User: How does this 93-residue minibinder sit on its target, an acylphosphatase from Caldilineae?

Target: MSQDATQSPGTSNDARLEARIYGRVQGVGFRYFVLEQAQTLRLTGTVRNVYFPRRMVEVVAEGPRPQLEQFLRALHRGPSMARVEQVDVQWSAARNEFSSFRIV

Starting binder: SRFLRKIAREFARISSKYLERVERLAERVSPRVARRLYRDYDRIEGKYAERIVRLFRKAKSVDARLRRAVYRELRLLRRDAERLLRYFRRFIQ

Folding the sequences together gives this model.
């Protein structure tokens, strides 16, 4: 089976991933884990803790779609002390909003 | 409630300010120390967020007592964040 769409040079696959991560994901180094993963994959964006009204980790990331898919798999795993119970995901076109990846 | 939303915004503002300082300090220490700094800061944030949630959960109304208690927790968050940053400056390379 041929996948011809992958052979279009000059076409950007940059996307935007927004993820909301629930579970035992705060106080376990999750934000730093995310930062390290994003830096390794050369993604830009942010990660933050949200406490109100429901505790979760919120991630926004931009970059090539294959790297973002790998990143999403890492979010589902988390660092060793985390228990990731749910990841809500929204995909959209990259807005080129960020110059680096930061904890906010 | 309107007060809860106000406090959530204020908490986020405080967190943003201290995270910038944590980031700058993390750039000047080893990766292992940086991981500890972020983890310890996460614990401070979580502690005071939980205490504030408990105050709202127990309150029968948004009165002066609740307001004073919540703002006290925000002051303690700032105090503990300052103490953490002071402690970790000793690891600057």

Reply: Structures and binding effects here are all computed, not measured. Binder L4, A8, F11, A49, I52 and V53, on helices 1 and 2, surround the target's loop aromatics Y51 and F52. Binder L19 and Y38 rest against target I103. Binder D42 and E45 form salt bridges with target R31, E23 with target R102, and E50 with target R55.

User: Does E45M in the binder cost us any binding?

Reply: Yes, binding is predicted to weaken. Besides its salt bridge, this helix 2 glutamate hydrogen-bonds to target Y51. Methionine can make neither bond, which may matter here, but the variant has no reliable pose to inspect.

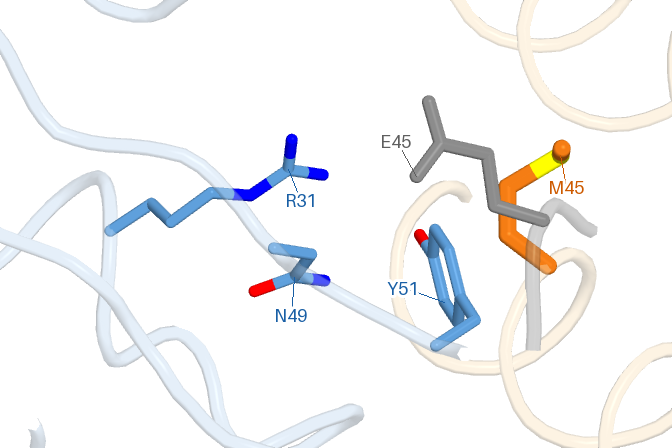
E45M near target R31, N49 and Y51, with the old side chain gray, the new one orange and target residues blue. These views use one predicted model apiece and draw its polar contacts as dashes; the text counts only contacts that most of the models share.

User: Tell me whether D42R gains or loses affinity.

Reply: It loses a great deal of predicted affinity. No dependable pose emerges, but replacing a helix 2 acid with arginine plausibly turns attraction to target R31 into repulsion.

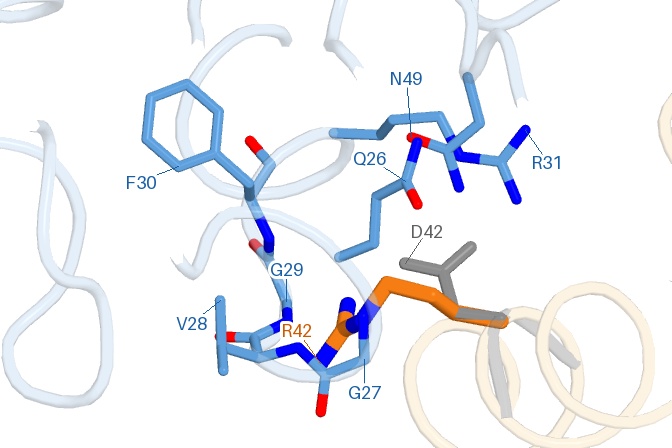
D42R laid onto the earlier pose, near target Q26, G27 and R31.

User: What does F11V/L19W/D42Q/A49I do to affinity?

Reply: It reduces predicted affinity sharply and leaves the pose uncertain. The variant shrinks an aromatic beside target Y51 and F52, neutralizes the acid facing target R31, and adds bulk near target I103 and Y51. Any of these could be responsible.

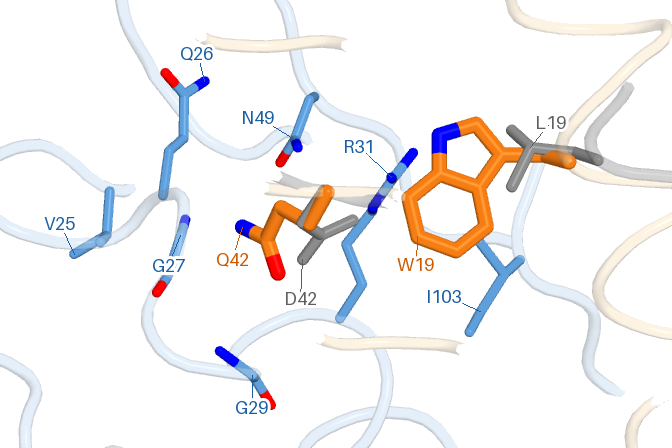
D42Q and L19W laid onto the earlier pose, near target G27, R31 and I103.

User: If we make E50W, do we lose affinity?

Reply: No, predicted affinity is kept. Tryptophan lies against target R55 in place of the salt bridge, while binder A8 and I52 lose touch with target F52. That charge pair seems dispensable, but without a gain we keep the starting sequence.

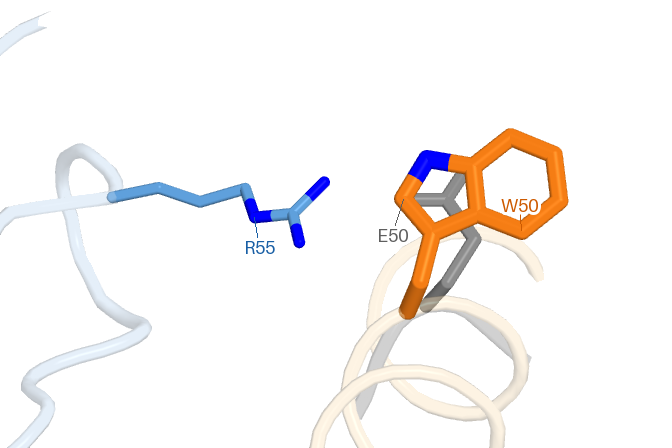
E50W beside target R55.

User: How would binding shift with V53R?

Reply: It is predicted to strengthen, making this the parent sequence for further substitutions. Arginine keeps valine's contact with target F52 and adds a hydrogen bond to the backbone of target P53. Its long stem and polar tip apparently outweigh the nearby positive charge of target R55.

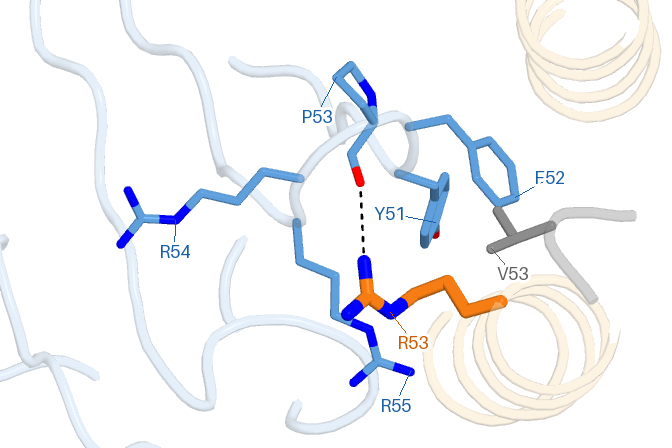
V53R beside target F52, P53 and R55.

User: Does G46S cost us anything?

Reply: No, it gains predicted binding and is carried forward. The helix 2 glycine only grazes target Y51, whereas serine hydrogen-bonds to the backbone of target G27. Serine may also steady the helix, being less flexible.

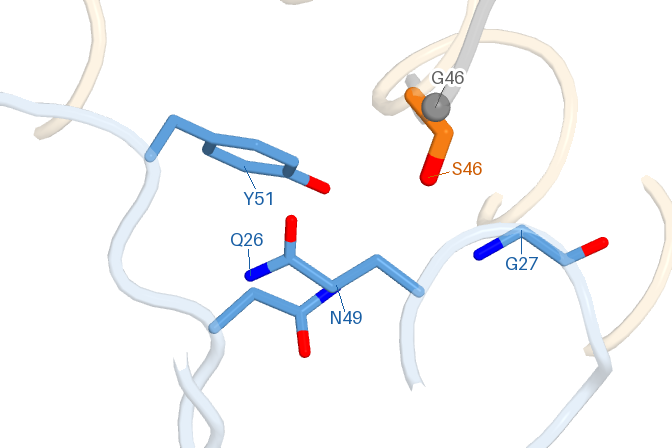
G46S near target G27 and Y51.

User: Tell me whether L19F/E45M gains or loses affinity.

Reply: It gains predicted affinity, and both substitutions join the parent sequence. F19 keeps leucine's contacts with target I103 and V104, and M45 lies against target Y51 without glutamate's polar bonds. The pose shifts: binder I7 reaches target F52 and binder D42 hydrogen-bonds to target Y51, while contacts with target Y32 and E36 disappear. E45M alone scored as a setback earlier, so its effect seems to depend on context, and F19 is not tested alone.

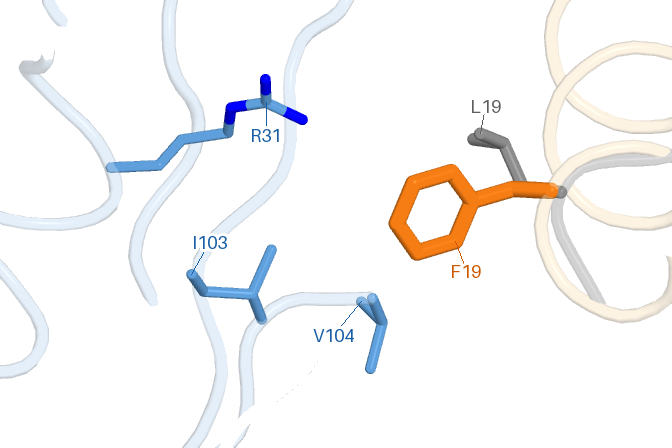
L19F near target I103 and V104, with the old binder laid onto the new pose.

User: What does S46D do to affinity?

Reply: It reduces predicted affinity greatly. Serine's hydrogen bond, now to target R55, becomes a salt bridge, but the pose moves and binder D42 and I7 lose their hold on target Y51 and F52, respectively. Despite new contacts elsewhere, a larger, charged group may fit poorly here.

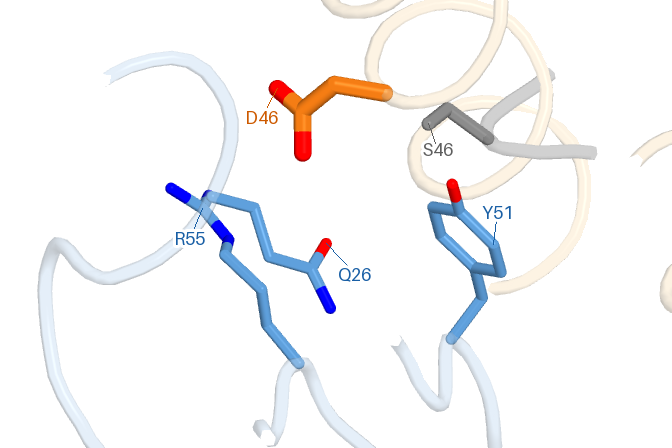
S46D near target Q26, Y51 and R55.

User: If we make I52L, do we lose affinity?

Reply: No, predicted affinity holds. Both of these similarly sized hydrophobic side chains reach target F52 from helix 2. The parent sequence keeps isoleucine.

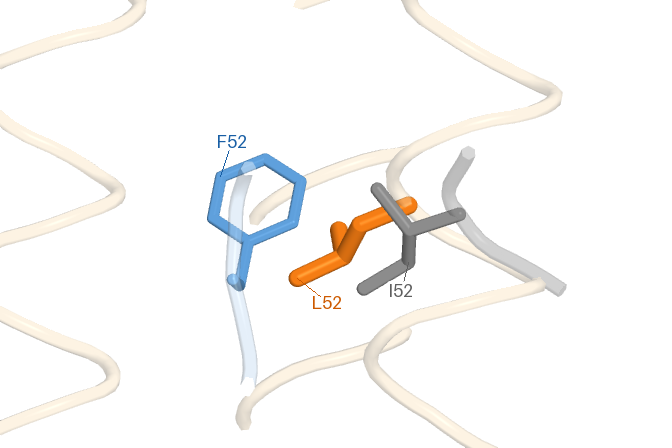
I52L beside target F52.

User: How would binding shift with E23T?

Reply: It is predicted to strengthen, so T23 is carried forward. This helix 1 position gives up its salt bridge to target R102, and threonine finds no lasting partner in this model. The contacts do not explain the gain.

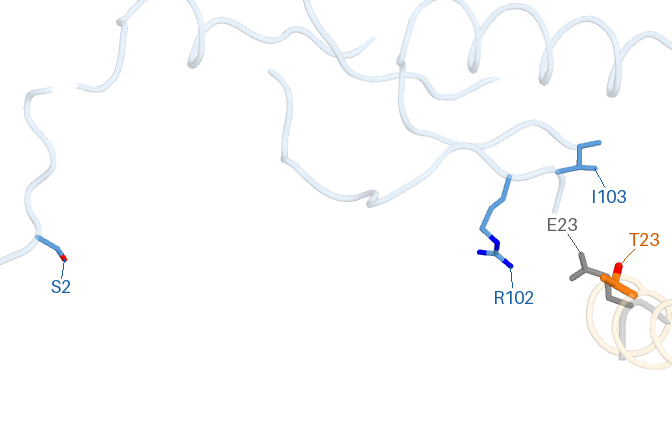
E23T near target S2, R102 and I103.

User: Does V33A cost us any binding?

Reply: No cost; predicted binding holds. Neither side chain engages the target consistently from this helix 2 position, and the parent sequence is unchanged.

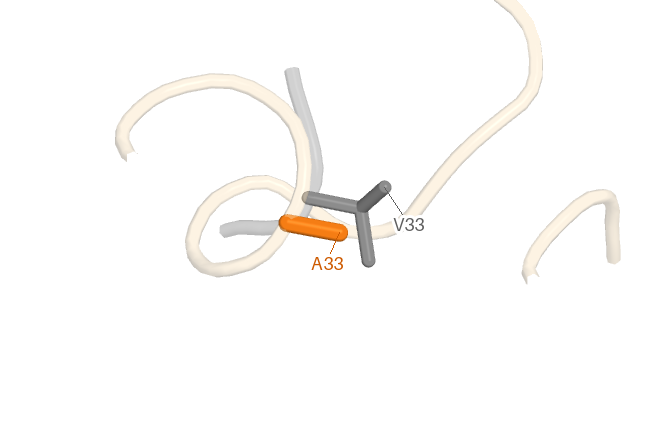
V33A, with no target residue close enough to draw.

User: Tell me whether I52L gains or loses affinity with T23 in place.

Reply: Neither; predicted affinity is about the same. Leucine again preserves the contact with target F52, suggesting that side-chain branching matters little there. Isoleucine stays.

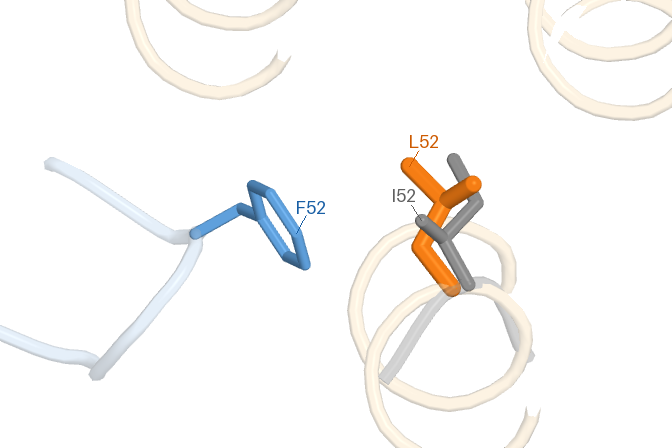
I52L next to target F52.

User: What does L4Y/I7Y/F19M/M45F do to affinity?

Reply: It reduces predicted affinity heavily. Y7, M19 and F45 keep their predecessors' target partners, but Y4 only brushes target F52 and P53. The pose shifts, regaining target Y32 and E36 while pulling binder I52 and F56 off target F52 and breaking binder D42's hydrogen bond to target Y51. The added rings may crowd the target's aromatic loop, though no single substitution can be blamed.

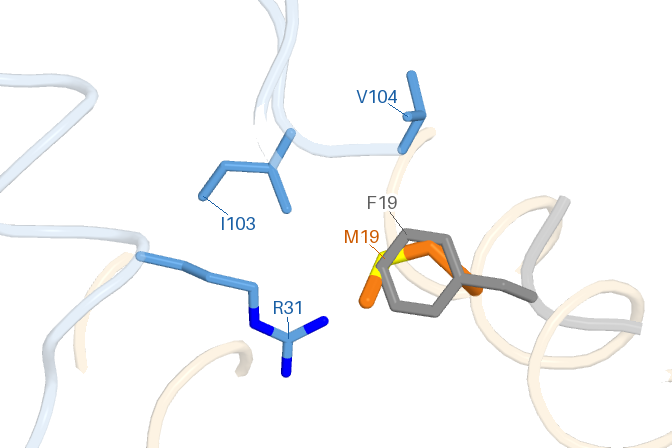
F19M near target R31, I103 and V104.

User: If we make A12S/S15N/V33A/A49G, do we lose affinity?

Reply: No, predicted affinity rises, and this becomes the parent sequence. On helix 1, S12 hydrogen-bonds to target R48, where alanine had no regular partner. N15 hydrogen-bonds to the backbone of target N49 and leans on target Y51, which serine only skimmed. G49 makes lighter contact with that tyrosine than alanine does, A33 stays out of the interface, and binder D42 regains its salt bridge with target R31. The new polar bonds are a plausible cause, but none is tested alone.

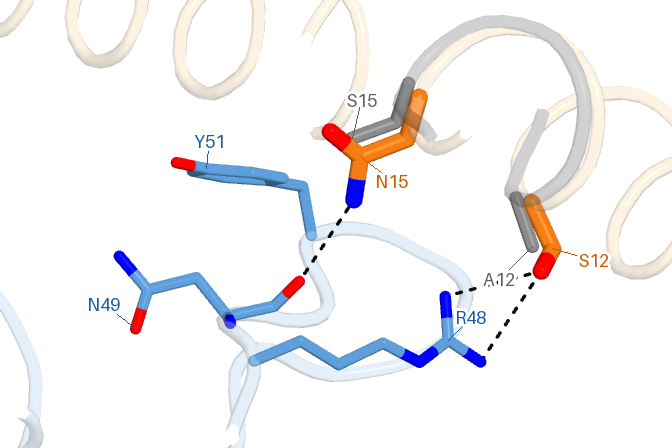
S15N and A12S near target R48, N49 and Y51.

User: How would binding shift with S46T/A81L?

Reply: It is predicted to weaken severely, with no trustworthy pose. In the parent sequence, S46 just reaches target Y51 and R55, and A81 on helix 3 is outside the interface. Threonine's extra methyl may fit badly, or leucine may disturb the binder's fold; this variant cannot separate the two.

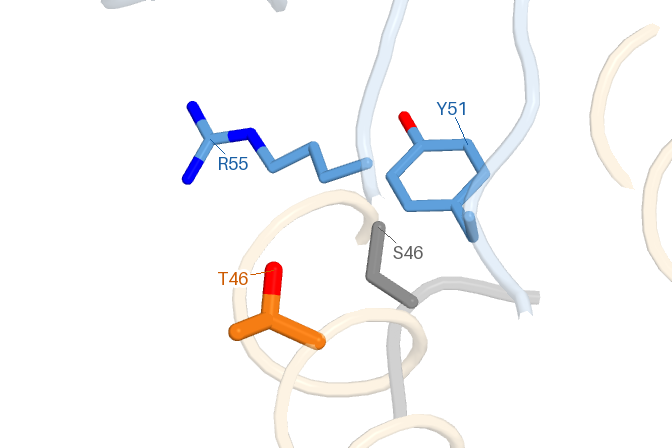
S46T near target Y51 and R55.

User: Does I7M cost us any binding?

Reply: No, predicted binding holds, though methionine touches target F52 more lightly and binder D42's salt bridge to target R31 drops out. Both contacts seem to have some slack. The parent sequence keeps I7.

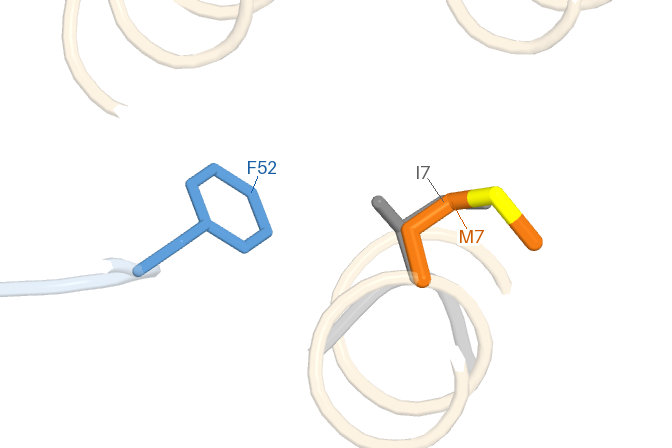
I7M beside target F52.

User: Tell me whether S12Y gains or loses affinity.

Reply: Neither; predicted affinity is essentially unchanged. Tyrosine keeps the hydrogen bond to target R48, adds one to target E58, and lies against both and target V50. Binder S16 also bonds to target R48. Why the extra contacts bring no gain is unclear, and S12 stays.

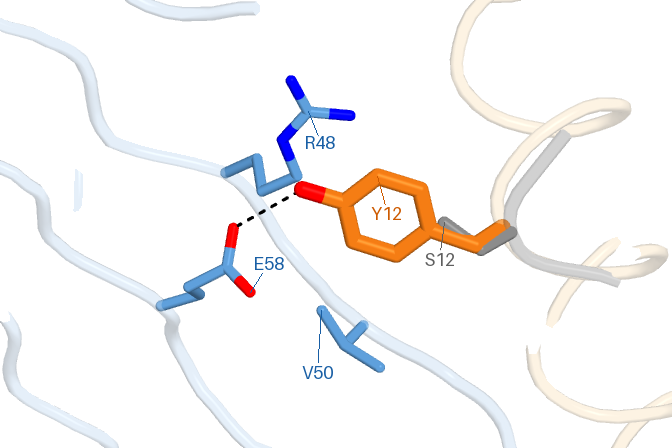
S12Y beside target R48, V50 and E58.

User: Which design is best overall?

Reply: The one carrying A12S/S15N/L19F/E23T/V33A/E45M/G46S/A49G/V53R. It is predicted to bind far better than the start, with a confidently modelled interface.

Final binder: SRFLRKIAREFSRINSKYFERVTRLAERVSPRAARRLYRDYDRIMSKYGERIRRLFRKAKSVDARLRRAVYRELRLLRRDAERLLRYFRRFIQ

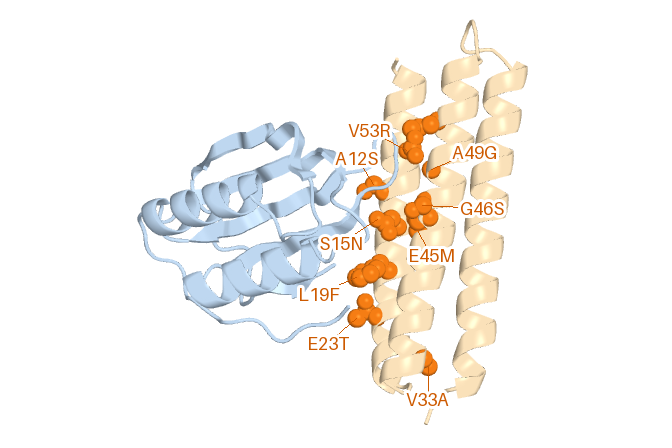
The final complex, with the target pale blue, the binder pale orange and side chains that differ from the start as orange spheres.

User: What does this target want from a binder?

Reply: The predictions favor a hydrophobic cradle for target Y51 and F52, formed by binder L4, I7, A8, F11, M45, I52 and F56. Conservative swaps at 7 and 52 are tolerated. Around the cradle, they favor polar groups that reach the target backbone: arginine at 53 and, with less certain credit, asparagine at 15, alongside a hydroxyl at 12 for target R48.

They also favor aspartate at 42, facing target R31 and Y51, serine at 46, and a hydrophobic residue at 19 against target I103 and V104. Threonine does better than glutamate at 23; in the final model it bonds to the backbone of target M1, while binder E20 pairs with target R102.

The predictions argue against a positive charge at 42, aspartate at 46 and, more tentatively, threonine at 46 or several added rings around the cradle. They give no reason to chase salt bridges or extra contacts for their own sake.